This site on a GNAT family N-acetyltransferase from Actinomycetes mixes aromatic side chains with acidic and basic ones, spread over helices, strands and loops. A binder has to cover the rings while leaving the charges and backbone groups beside them either paired or in water. The binder here is a nanobody of 115 residues.

Target sequence: MEITRIRKGSTEDIPVILGLLDGAVDWLVSQGRTRQWGTQHWSQRPRAAEVVHRLVKAGDPWIAEIDGFPAGTLTLSEGPGDYIAPLDEPERYIHLLAADHRFTGRGVGSALLAHAAEETRRAGFSLLRVDCYAGDDGKLVAYYERSGFTRTEAFTYGEDRWPGQVLARRV

Starting nanobody: EVQLVESGGGLVQTGDSLRLSCAASGSDISDYAMAWFRQAPGKQRELVARVYYNGKAKYADFAKVRFTISRDTAKQTVYLQMSSLRPEDTAVYYCAVYIWYLEYWGQGTQVTVSS

All structures and changes in binding described here are predictions, not measurements. Numbering runs sequentially along each chain rather than by an antibody scheme, and every substitution is in the binder.

The first mutant, Tyr98 to His in CDR3, is predicted to far outperform the starting design and becomes the best design so far. Either ring rests against target Asp82 and Tyr83, and binder Trp100 loses a hydrogen bond to that tyrosine. The contacts do not explain the gain, though a smaller polar ring may fit better beside the acid.

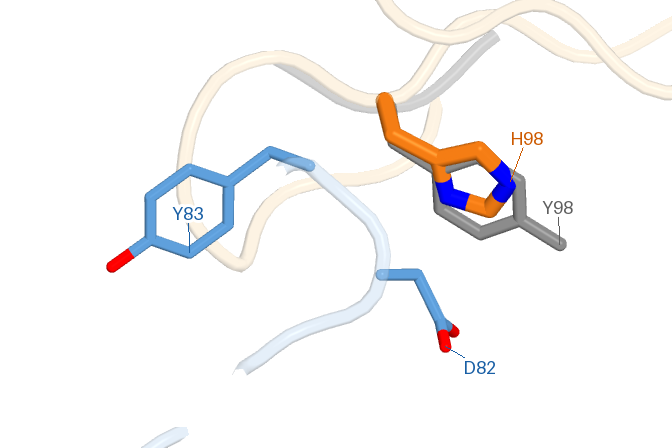
Tyr98 to His beside target Asp82 and Tyr83, with the old side chain gray, the new one orange and target residues blue. Dashes in these pictures mark polar contacts in a single prediction; only those that persist from model to model count as bonds in the text.

The binder is changed by Tyr101 to Trp in CDR3, and what follows is a large predicted impairment. The tyrosine fits among target Val51, Leu55, Gly81, Tyr83 and His95, hydrogen bonding to His95 and, through its backbone, to target Arg54. The mutant cannot be placed reliably, perhaps because this pocket suits the size and hydroxyl of tyrosine.

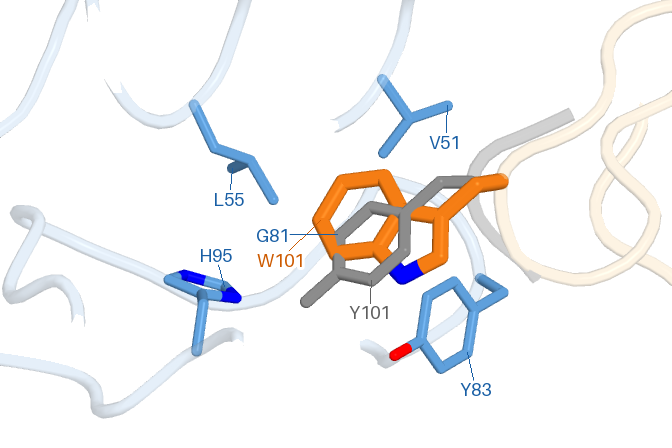
Tyr101 to Trp among target Val51, Leu55, Gly81, Tyr83 and His95.

Tyr52 to Phe in CDR2 weakens predicted binding. Both rings lie along target Ile84, Ala85 and Pro86, and binder Asp31 even gains a hydrogen bond to target Thr156. The hydroxyl seems to matter, but the contacts do not show why.

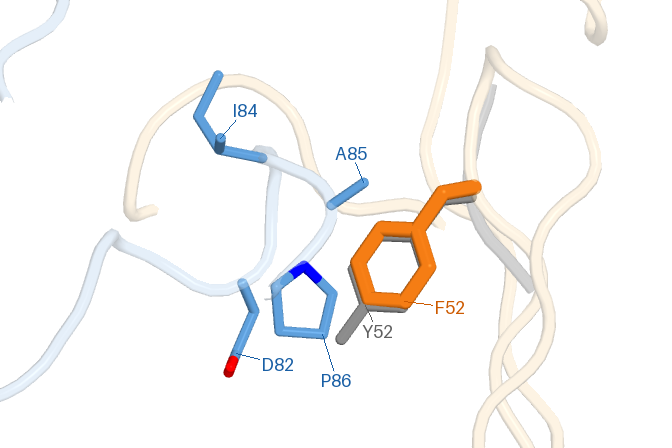
Tyr52 to Phe beside target Ile84, Ala85 and Pro86.

If Asn54 to Arg and Trp100 to Leu are tested together, the mutant should come out behind the best design so far. Position 54 only grazes the target with either residue. Leu100 keeps target Tyr83 and Tyr157 and trades Trp42 for Trp162, while binder Tyr53 loses its hold on target Glu153. That loss or the missing ring could outweigh the contacts gained elsewhere.

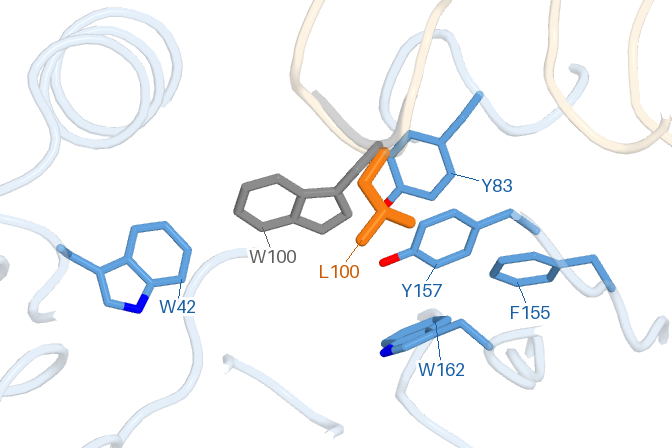
Trp100 to Leu among target Trp42, Tyr83, Tyr157 and Trp162.

Relative to the best design so far, Tyr32 to Asn with Lys56 to Phe leaves the modelled association about the same, and neither is kept. In CDR1, Asn32 still touches target Tyr157 and bonds to the Gly158 backbone. In CDR2, Phe56 replaces a hydrogen bond to the backbone of target Pro86 with packing. The two effects may be small or may cancel.

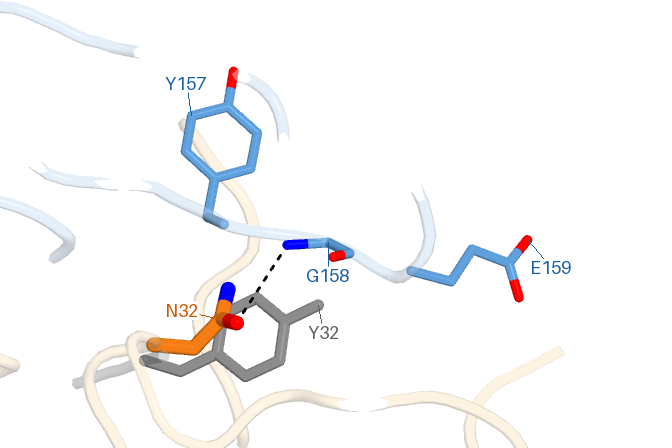
Tyr32 to Asn beside target Tyr157, Gly158 and Glu159.

Bearing Lys56 to Met and Tyr101 to Asn, the binder is expected to bind far less strongly. No dependable complex emerges. Methionine cannot replace lysine's bond to target Pro86, and asparagine is probably too short to fill the pocket by target His95. The earlier tryptophan result makes position 101 the likelier cause.

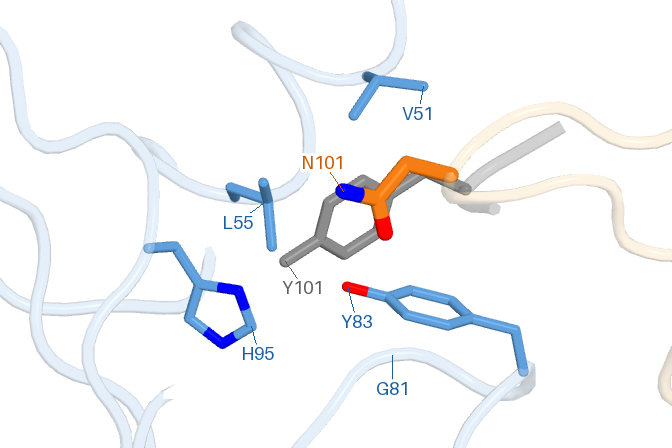
Tyr101 to Asn among target Val51, Leu55, Tyr83 and His95.

The pair Tyr53 to Trp and Tyr104 to Pro is computed to underperform the best design so far by a wide margin. Binder Tyr53 touches target Ile84 and Phe155 and bonds to Glu153, while binder Tyr104 leans on target Arg47. The mutant's placement is uncertain; tryptophan may crowd its site, or proline may distort the end of CDR3.

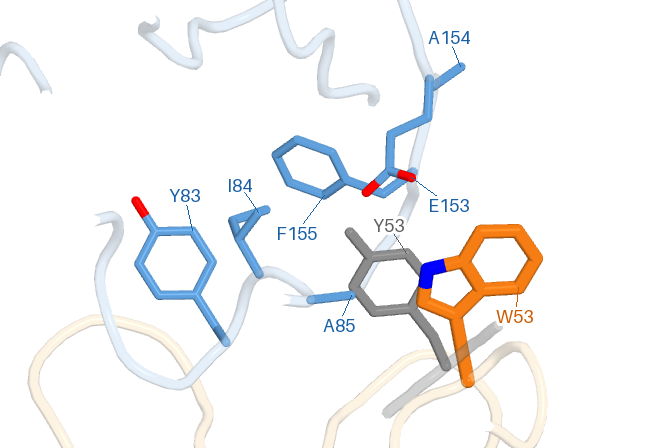
Tyr53 to Trp, overlaid on the earlier pose, near target Ile84, Glu153 and Phe155.

Changing Tyr53 to His and Trp100 to Phe brings a predicted enhancement, and both are carried forward. His53 keeps the bond to target Glu153 and lies against Phe155 and Tyr157. Phe100 sits among target Tyr83, Tyr157 and Trp162. The backbones of binder Asp28 and Ala33 gain bonds to target Glu159 and Tyr157, although binder Tyr32 loses its bond to target Gly158. Smaller rings may let the loops settle better, but neither substitution can be credited alone.

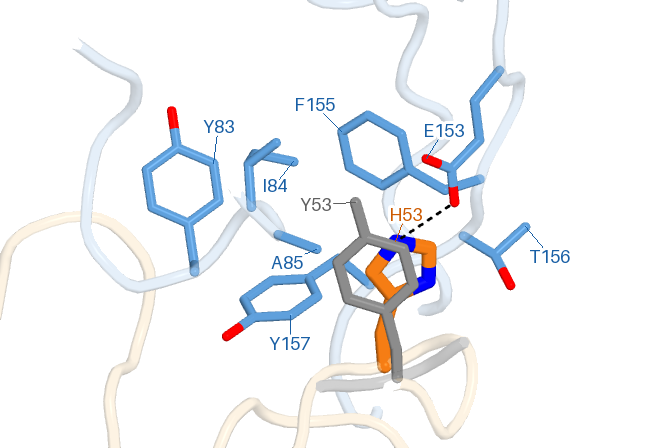
Tyr53 to His near target Glu153, Phe155 and Tyr157.

Tyr32 to His with Arg50 to Gly greatly weakens predicted binding. Glycine removes the salt bridge from CDR2 to target Asp82, and histidine alters the ring covering target Tyr157 and Gly158. Losing the charge pair is a plausible cause, though there is no trustworthy structure to confirm it.

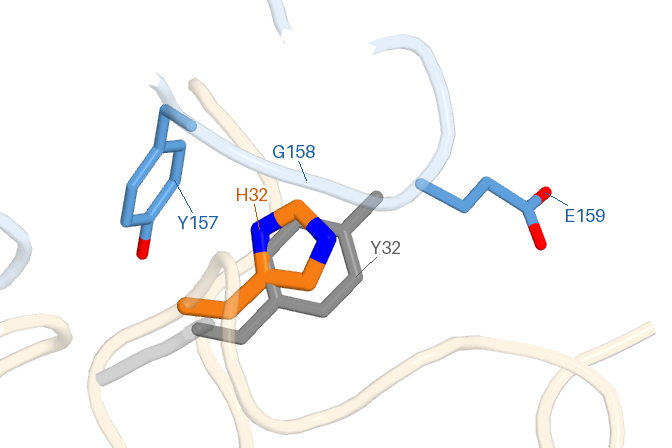
Tyr32 to His, overlaid on the earlier pose, beside target Tyr157, Gly158 and Glu159.

Tested alone, Tyr32 to Asn should fall behind the best design so far. Asn32 bonds to the backbone of target Gly158, but several recent gains disappear: binder Asp28, Tyr52 and His53 lose links to target Glu159, Tyr83 and Tyr157, respectively. The earlier tie involving this substitution may have depended on Phe56 or on the older interface.

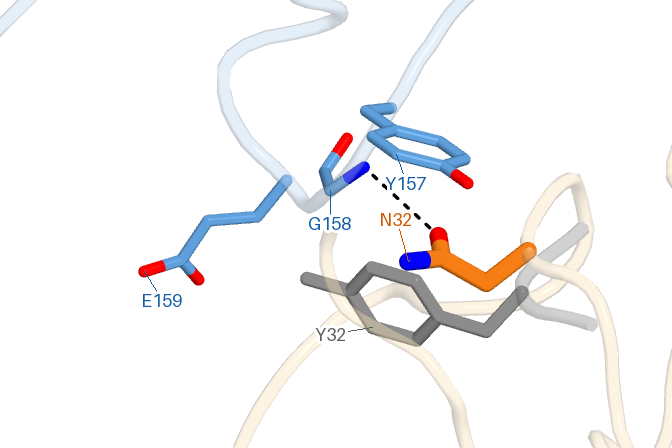
Tyr32 to Asn near target Tyr157, Gly158 and Glu159.

Compared with the best design so far, Arg50 to His with Phe100 to Ile sharply weakens the computed association, leaving no clear binding geometry. Histidine is short and mostly neutral, so it is probably a poor partner for target Asp82. Isoleucine offers no ring to target Tyr83, Tyr157 and Trp162. Either loss could be responsible.

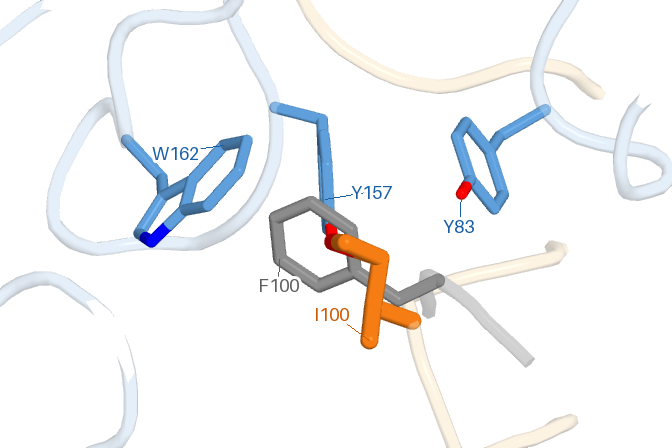
Phe100 to Ile among target Tyr83, Tyr157 and Trp162.

With Asp31 to Thr and Glu103 to Asp, the binder is predicted to bind more strongly, and both are kept. Where Asp31 rests on target Tyr157, Thr31 hydrogen bonds to the backbone of target Thr156 and Gly158. A bond to target Glu159 is lost by binder Asp28, and binder Tyr32 gains one to that residue's backbone. Asp103, like the glutamate, bonds through its backbone to target Arg47 and stays near the like charge of target Asp82. The contacts point to position 31, but no mutant isolates it.

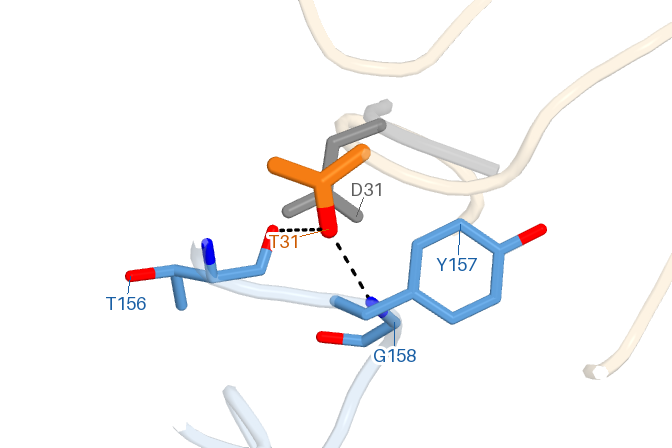
Asp31 to Thr beside target Thr156, Tyr157 and Gly158.

Tyr52 to Ile stands far below the best design so far in the predictions. The tyrosine spans the target loop from Tyr83 to Pro86, and the mutant finds no convincing position. Since phenylalanine costs less, both the flat ring and its hydroxyl appear to contribute.

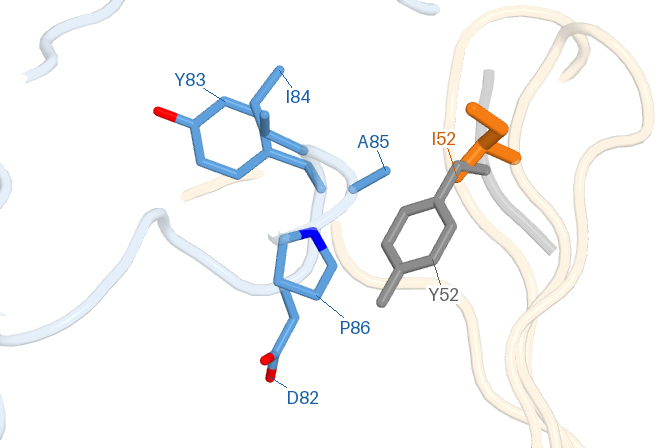
Tyr52 to Ile, overlaid on the earlier pose, along target Asp82 to Pro86.

When the binder takes Tyr32 to Lys and Asn54 to Ala, severe impairment is predicted. Lysine removes the ring lying on target Tyr157 and Gly158, and alanine cannot make the hydrogen bond that Asn54 now forms with target Glu153. The modelled complex is too uncertain to tell which matters more.

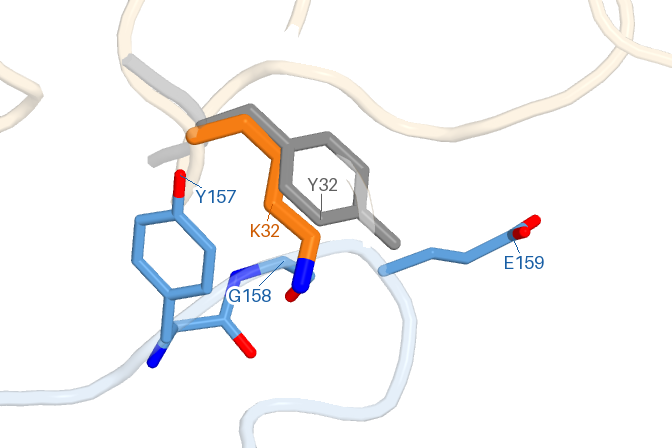
Tyr32 to Lys, overlaid on the earlier pose, beside target Tyr157, Gly158 and Glu159.

His98 to Leu with Phe100 to Trp weakens computed binding drastically, and no reliable arrangement is found. Leucine puts a nonpolar group where histidine meets target Asp82. Tryptophan is tolerated at position 100 in earlier designs, so suspicion falls on leucine, although the larger ring may no longer fit the adjusted interface.

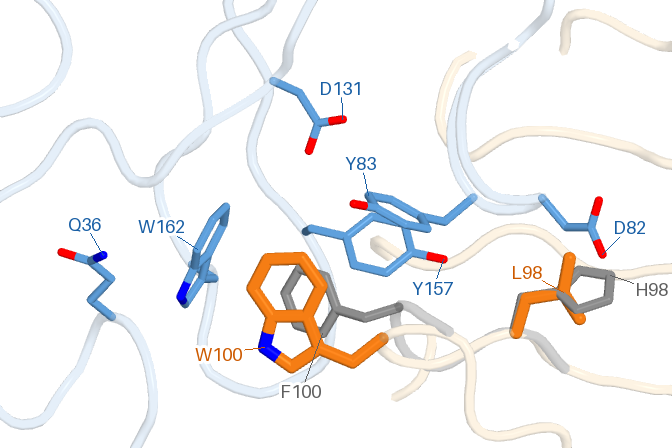
His98 to Leu and Phe100 to Trp, overlaid on the earlier pose, near target Asp82, Tyr83, Tyr157 and Trp162.

A mutant with Tyr32 to Asn and Leu102 to Thr should trail the best design so far by a long way. It gives up the ring against target Tyr157 and shortens the side chain resting on target Arg47, and its position on the target is unresolved. Asn32 alone is already unfavorable in an earlier design, and Thr102 may add to the cost.

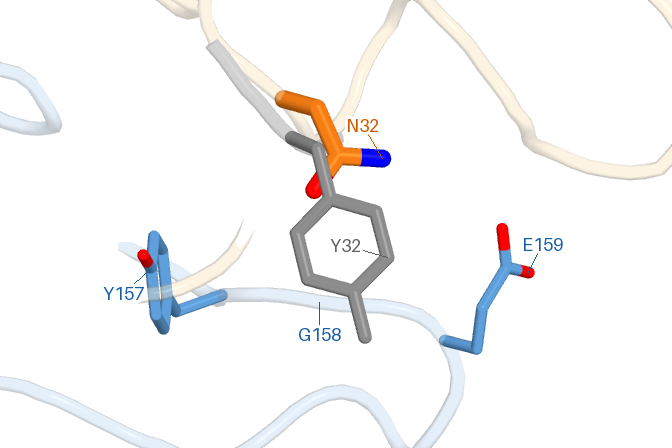
Tyr32 to Asn with target Tyr157, Gly158 and Glu159.

The best design overall carries Asp31 to Thr, Tyr53 to His, Tyr98 to His, Trp100 to Phe and Glu103 to Asp. It is predicted to bind far better than the start, and its interface is modelled with confidence.

Final nanobody: EVQLVESGGGLVQTGDSLRLSCAASGSDISTYAMAWFRQAPGKQRELVARVYHNGKAKYADFAKVRFTISRDTAKQTVYLQMSSLRPEDTAVYYCAVHIFYLDYWGQGTQVTVSS

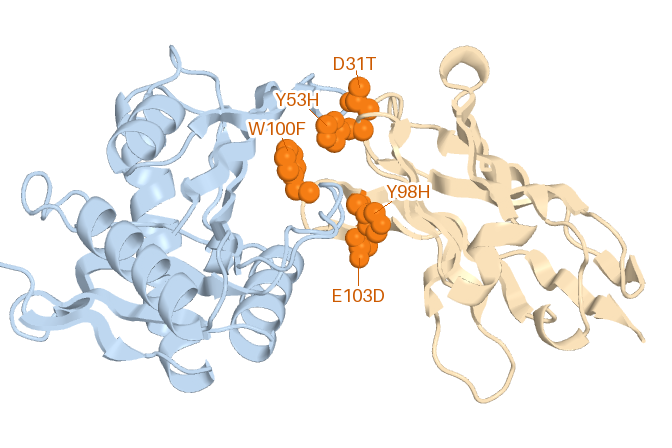
The final complex, with the target pale blue, the binder pale orange and the side chains that differ from the start as orange spheres.

The predictions favor a binder that meets this site with rings of the proper size. In CDR3 these are Tyr101 in the pocket by target His95, His98 beside target Asp82, and Phe100 in the target's aromatic cluster. In CDR2 they are Tyr52 along the target's Tyr83 to Pro86 loop and His53 against target Phe155 and Tyr157. Only His98 is shown to be a gain on its own.

Around the rings, the favored design pairs Arg50 with target Asp82 and Asn54 with target Glu153. Binder Thr31 and Tyr32 offer hydrogen bonds to the target backbone from Thr156 to Glu159, and binder Leu102, Asp103 and Tyr104 hold target Arg47. The predictions argue against enlarging Tyr101 and against removing the ring from Tyr32 or the ring or hydroxyl from Tyr52. Paired substitutions also suggest keeping the Arg50 salt bridge and avoiding aliphatic residues at 98 and 100, a small residue at 101 and proline at 104. An added hydrogen bond is not enough in itself, since several mutants gain one and are still predicted to bind worse.